The target is inosine/xanthosine triphosphatase from Enterobacteriaceae.

Target sequence: MHQVVCATTNPAKIQAILQAFHEIFGEGSCHIASVAVESGVPEQPFGSEETRAGARNRVANARRLLPEADFWVAIEAGIDGDSTFSWVVIENASQRGEARSATLPLPAVILEKVREGEALGPVSRVIPVLMRLVVRKGRSACLPPGNSLAPASITRR

Starting nanobody, numbered sequentially along the chain: QWQLVESGGGLVQAGGSLRLSCTASGFTLRGNYTGWYRQTAGNEREWVAFITGGGRIKYADSVKGRFTISRDNAKNTVYLQMNSLKPEDTAVYYCATLIFRPDRPGPSIFYWGQGTPVTVSS

Backbone model:
């Protein structure tokens, strides 16, 4: 059983994280916990650097609250002009993986109509890639308990 | 009506002892993670100690050897025995638990108590 801490209480982000971890480790192999934490940046970050800082801060704060876990994950959405994107940060005990999701070109009017879960589709595809990088670079100390799980090559439509 | 209530805080001289209690109502602490946290003014909450659902215990380095966490399932209570208290232990102490929702799929939710203040004077 892998312990995964989501550094957010946002249901759509939690679902994206859960889905990606299930694809990697199989259904029923992960226990998801959710914690409310501060990002240290504005509620709606602008630009890549501010958004990445927010995601990093959420992971750091989640680790302070729940230091006994296999993974800590944050997703911070940001805006760049008329587009939205997210930074994803995943840490285990010794390593960090981070990536910016594909940009979703949503003008303001369309953004108001797009459901949050649909806007997180690109994030769901990034998490498995980050997981493979973290597991591959990690030795037994960086792998979840049981350390026999190999990353699956999974692409989501 | 799920509640976590901390008690046992107060004013104590350096070198003294306090026992904090965290009592749950509406759900059981047995089988659930429970942690003690503390917060000073202007700072973020910091982890102090935890006990897992399976009974594994861990302490922050700053309190190891002085604090002891324990669980009494019959009383549905988690304790933090704090010995050899120092002025830097002054904080509001919170308990928190991860509660599994067996009635639906979804994440465990981190519930906080209201906090109990502890002041350690010189």

All structures and binding effects here come from computed models of the complex, not from measurements.

## Variant 1: F110L

Phe110, in the binder's CDR3, rests against target Val35 and Leu66. With leucine in its place, predicted affinity rises, and this variant becomes the incumbent, the design that further mutations build on. Leu110 touches the same residues, so the contacts alone don't explain the gain. A smaller aliphatic side chain may simply fit this hydrophobic patch more comfortably than a ring.

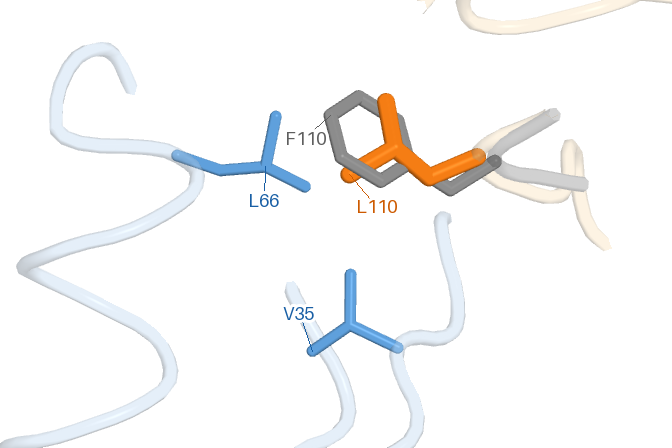
F110L beside target Val35 and Leu66, with the old binder laid onto the new pose, the old side chain gray, the new one orange and target residues blue. In every panel, a dashed line is a polar contact in that particular model; the text follows the consensus of the predictions, so the two can differ.

## Variant 2: F100P

Phe100 in CDR3 only grazes target His31. Computed binding goes up with proline, and the mutation is kept. Pro100 has no consistent target contact in this model, though binder Arg56 now leans on target Glu68. The benefit is probably indirect, perhaps from stiffening the loop or removing a poorly used aromatic ring.

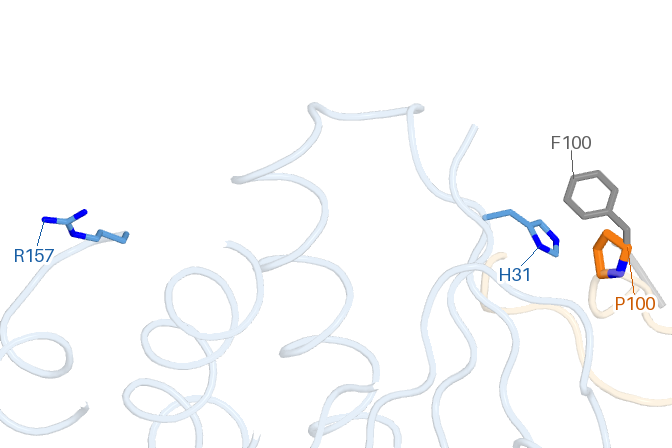
F100P, shown with target His31 and Arg157.

## Variant 3: S108R

Ser108 in CDR3 lies along a target strand, forming backbone-to-backbone hydrogen bonds with Ile32 and Ser34 and touching Ala33. Arginine leaves predicted affinity essentially unchanged, so the incumbent stays. Arg108 loses the Ala33 contact but preserves the backbone pairing, which suggests that a long, flexible side chain can stay out of the way here.

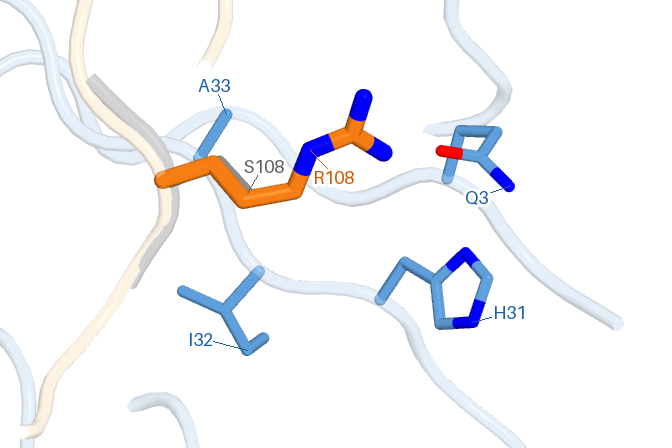
S108R, shown with target Gln3, His31, Ile32 and Ala33.

## Variant 4: S108T

The same serine, paired with target Ile32 and Ser34, now becomes threonine. The modelled interaction gets weaker, and serine is retained. Thr108 keeps the pairing and even adds a hydrogen bond to the Ile32 backbone, but the neighbouring binder Pro107 loses touch with target Ala33 and Ser34. Branching so close to the backbone may disturb how this stretch sits.

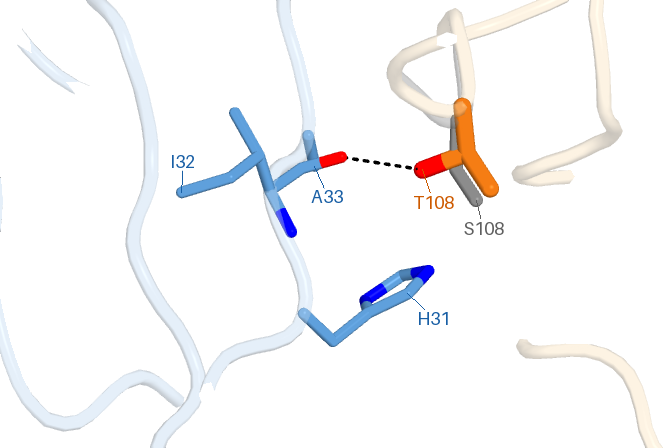
S108T beside target His31, Ile32 and Ala33.

## Variant 5: P107V

Pro107 in CDR3 contacts Ile14 on a target helix and Ile32, Ala33 and Ser34 on the strand. Predicted affinity rises sharply with valine, giving a new incumbent.

Val107 touches just Ile14 and Ile32, and the binder shifts its pose. In CDR1, Gly31 gains a backbone hydrogen bond with target Ala152 and Tyr33 meets target Leu149, while CDR2 Thr52 reaches target Asn147. Binder Arg56, Ser108 and Leu110 give up their packing against target Glu68, Ala33 and Leu66, respectively. Valine plausibly suits the isoleucines while releasing proline's backbone constraint, letting the binder settle against the target loop around Leu149.

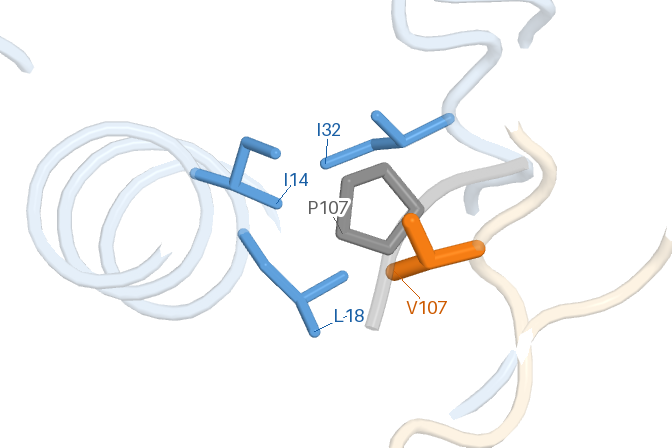
P107V with target Ile14, Leu18 and Ile32, the old binder laid onto the new pose.

## Variant 6: P100I and R104Y

In the incumbent's CDR3, Pro100 now sits against target Pro151, and Arg104 hydrogen-bonds to target Gln15. Together the mutations are expected to hurt, and neither is kept. Tyr104 holds the Gln15 bond and adds contact with target Ile14, and binder Leu110 regains target Leu66, but Ile100 finds no stable partner. Losing Pro151 may be the cost, although the two effects can't be separated.

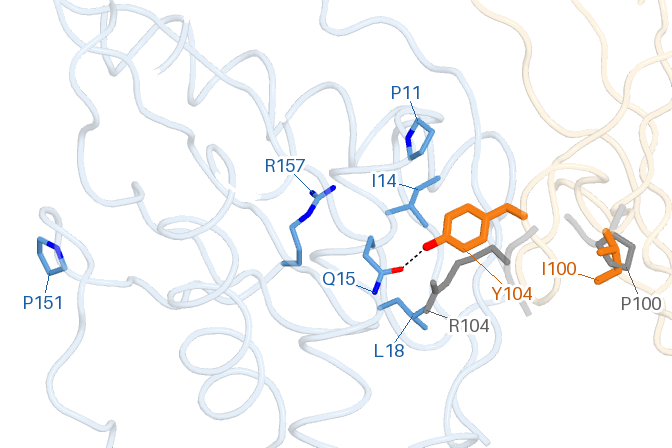
P100I and R104Y, with target Pro11, Ile14, Gln15, Leu18, Pro151 and Arg157.

## Variant 7: S108E

Binder Ser108 now hydrogen-bonds to target His31 as well as pairing with Ile32 and Ser34. Computed binding goes down steeply with glutamate, so the incumbent stands. The strand pairing survives, but the His31 bond disappears and the pose moves, separating binder Gly31, Tyr33 and Thr52 from target Ala152, Leu149 and Asn147. Since arginine is tolerated, albeit in the earlier pose, negative charge is a likelier cause than length alone.

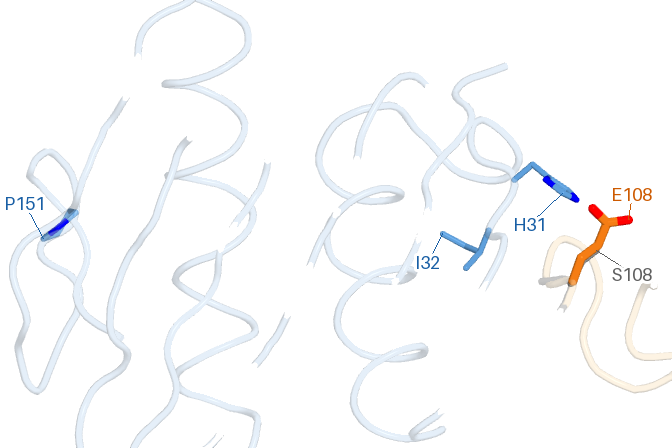
S108E, shown with target His31, Ile32 and Pro151.

## Variant 8: L98R and S108Y

Leu98 in CDR3 lies against target Ala33 and Leu149, while binder Ser108 bonds to target His31, Ile32 and Ser34. Predicted affinity falls a long way, and the pair is dropped. The model gives no reliable placement for this binder, so there are no new contacts to interpret. A charge in a hydrophobic spot or a bulky ring beside the strand could each be responsible.

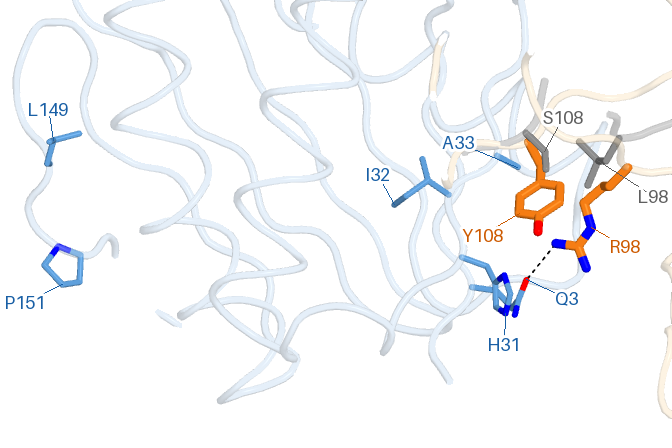
L98R and S108Y, with target Gln3, His31, Ile32, Ala33, Leu149 and Pro151.

## Variant 9: G106W and L110W

These CDR3 positions flank the paired stretch: Gly106 makes a backbone hydrogen bond with target Ile32, and Leu110 does so with target Ser34 while touching Val35. The modelled interaction gets much weaker, leaving the incumbent in place. The pose is again too uncertain to read. Tryptophan may be too large at either site, and position 106 may also need glycine's flexibility.

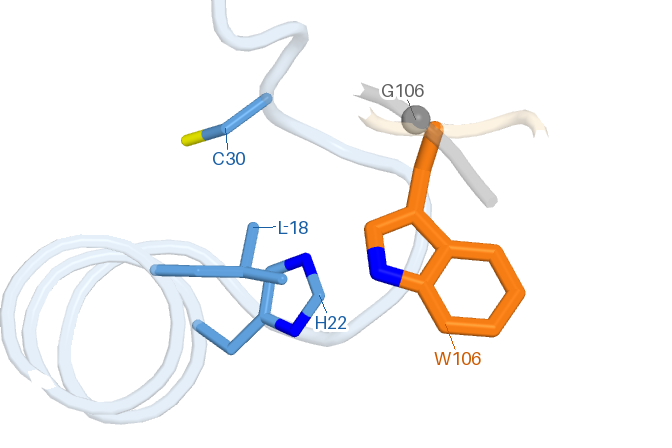
G106W, shown with target Leu18, His22 and Cys30.

## Variant 10: V107F and I109Q

Binder Val107 nestles against target Ile14 and Ile32, whereas binder Ile109 only brushes target Ser34. This combination is expected to hurt badly and is discarded. Phe107 retains the isoleucines and adds Ser34, and Gln109 skims target Thr9 and Ser34. Over in CDR2, Thr52 and Arg56 lose their hold on target Asn147. The larger ring might prop the binder away from that loop, but the glutamine could also contribute.

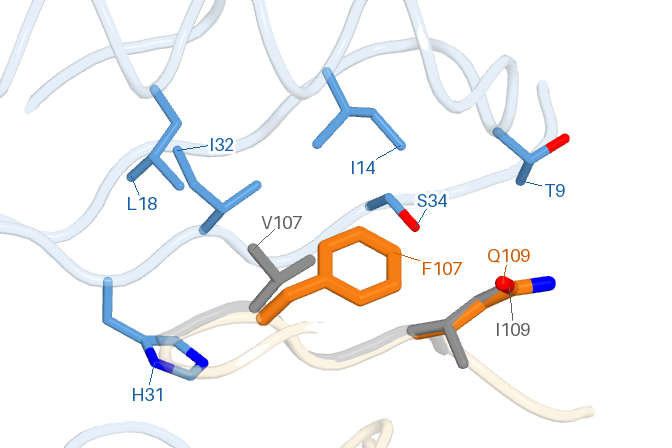
V107F and I109Q, with target Thr9, Ile14, Leu18, His31, Ile32 and Ser34.

## Variant 11: N32L and R104M

Asn32 in CDR1 hardly reaches target Pro151, and Arg104 in CDR3 hydrogen-bonds to target Gln15. Computed binding goes up, and both mutations join the incumbent. Binder Leu32 now packs against Pro151, while Met104 trades the hydrogen bond for packing along target Ile14 and Gln15. Added nonpolar contact is the likely reason, though neither mutation can be credited alone.

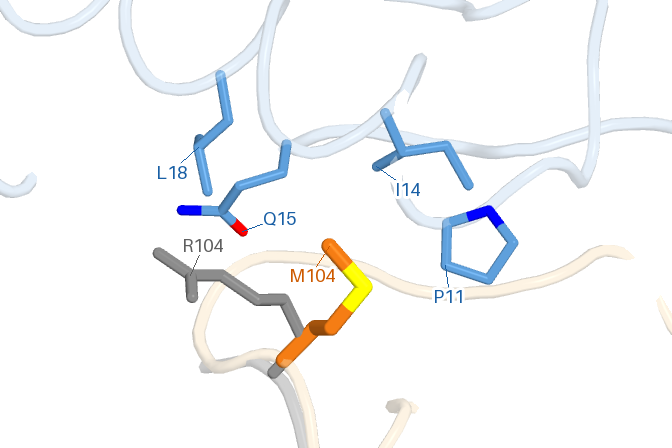
R104M beside target Pro11, Ile14, Gln15 and Leu18.

## Variant 12: T52N

In this incumbent, CDR2 Thr52 makes only glancing contact with target Gly146 and Ser148. Predicted affinity holds about level with asparagine, so threonine stays. Asn52 still just skims Ser148, and a salt bridge appears between framework Glu44 and target Arg64 without evident net benefit. Position 52 seems too peripheral for this small polar swap to matter.

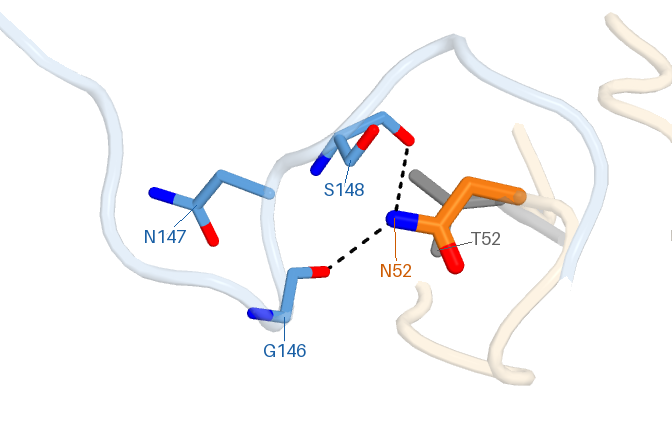
T52N, shown with target Gly146, Asn147 and Ser148.

## Variant 13: L98Y

Binder Leu98 bridges Ala33 on the target strand and Leu149 on the target loop. With tyrosine, the modelled interaction gets far weaker, and leucine is retained. Tyr98 keeps Ala33 but exchanges Leu149 for target Leu66, which binder Leu110 also picks up. CDR1 loses its contacts with target Leu149, Pro151 and Ala152. The ring apparently cannot fit while strand and loop are both engaged.

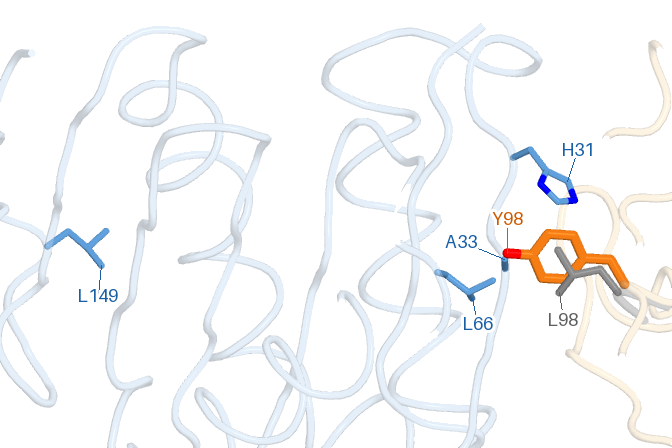
L98Y among target His31, Ala33, Leu66 and Leu149.

## Variant 14: S108P and I109T

Binder Ser108 bonds to target His31, Ile32 and Ser34, and its neighbour Ile109 now rests on target Thr9. Computed binding goes down, and neither mutation is carried forward.

Pro108 keeps the Ser34 bond and touches target Ala33, but loses the Ile32 and His31 bonds, as fits a residue with no backbone NH or hydroxyl. Thr109 hydrogen-bonds to Ser34, and binder Arg101 to Thr9 and Ser34, yet CDR1 lets go of the target loop. The losses probably outweigh the new bonds, though each mutation's share is unknown.

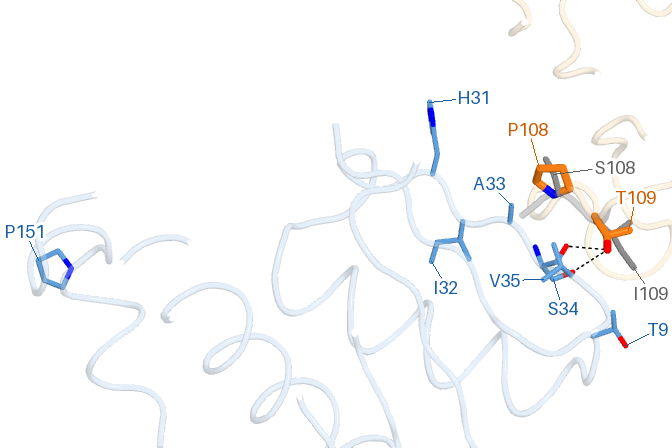
S108P and I109T, with target Thr9, His31 through Val35, and Pro151.

## Variant 15: G54E

Gly54 in CDR2 is only just within reach of target Ala152. Glutamate is expected to make little difference, and the incumbent is unchanged. Glu54 forms no lasting target contact, so its charge probably stays in solvent.

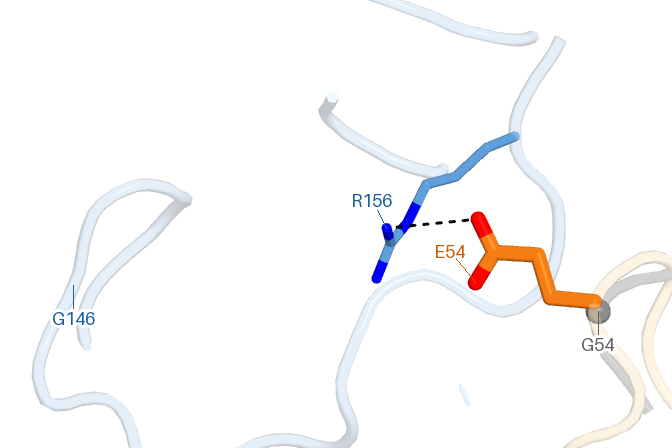
G54E, shown with target Gly146 and Arg156.

## Variant 16: V107K

Binder Val107 occupies the patch formed by target Ile14 and Ile32. Predicted affinity falls sharply with lysine, so valine stays. Lys107 touches target Leu18 and Ile32 but leaves Ile14. Binder Gly106 loses its backbone bond to Ile32, and Pro100 comes off target Pro151. New contacts from binder Arg101 to target Thr9 and Ser34, and from Met104 to target Pro11, don't compensate. A long, charged side chain is likely a poor match for this hydrophobic site.

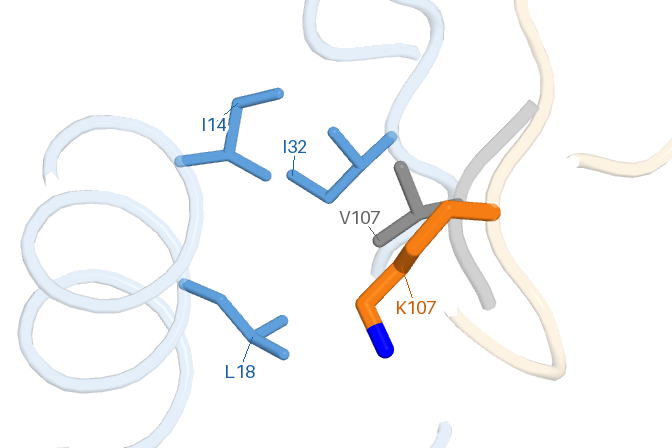
V107K beside target Ile14, Leu18 and Ile32.

## The best design and what the target wants

Variant 11 is the best overall. It carries N32L, F100P, R104M, P107V and F110L, and its predicted binding is far stronger than the starting design's, with a confidently modelled interface.

Final sequence: QWQLVESGGGLVQAGGSLRLSCTASGFTLRGLYTGWYRQTAGNEREWVAFITGGGRIKYADSVKGRFTISRDNAKNTVYLQMNSLKPEDTAVYYCATLIPRPDMPGVSILYWGQGTPVTVSS

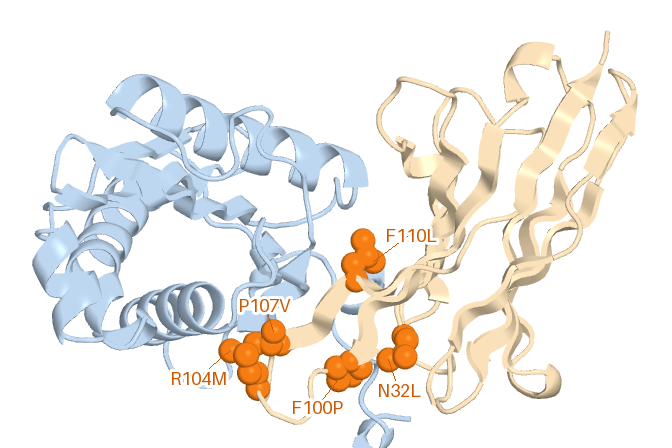
The whole final complex, with the target pale blue, the binder pale orange and side chains that differ from the start as orange spheres.

The predictions favor a CDR3 that pairs its backbone with target Ile32 and Ser34, through binder Gly106, Ser108 and Leu110. Around that pairing they favor modest aliphatic side chains: Val107 against target Ile14 and Ile32, Leu98 between target Ala33 and Leu149, and Leu110 on target Val35. Serine suits position 108, where it can also bond to target His31.

They also favor holding the target loop from Gly146 to Ala152, using binder Gly31, Leu32, Tyr33, Arg56 and Pro100. Nonpolar residues at binder positions 32 and 104 are favored as a pair. Binder Tyr37, Trp47, Phe50 and Trp112 cover target Leu65, Pro67 and Glu68, and Lys58 forms a salt bridge with that glutamate, although no variant tests these positions.

The models argue against an aromatic ring at binder position 98, lysine at 107, and threonine or glutamate at 108. Arginine at 98, proline at 108 and large rings at 106, 107, 108 or 110 also look risky, but appear only in double mutants. Extra hydrogen bonds near the strand are not expected to help when they come at the expense of the target loop.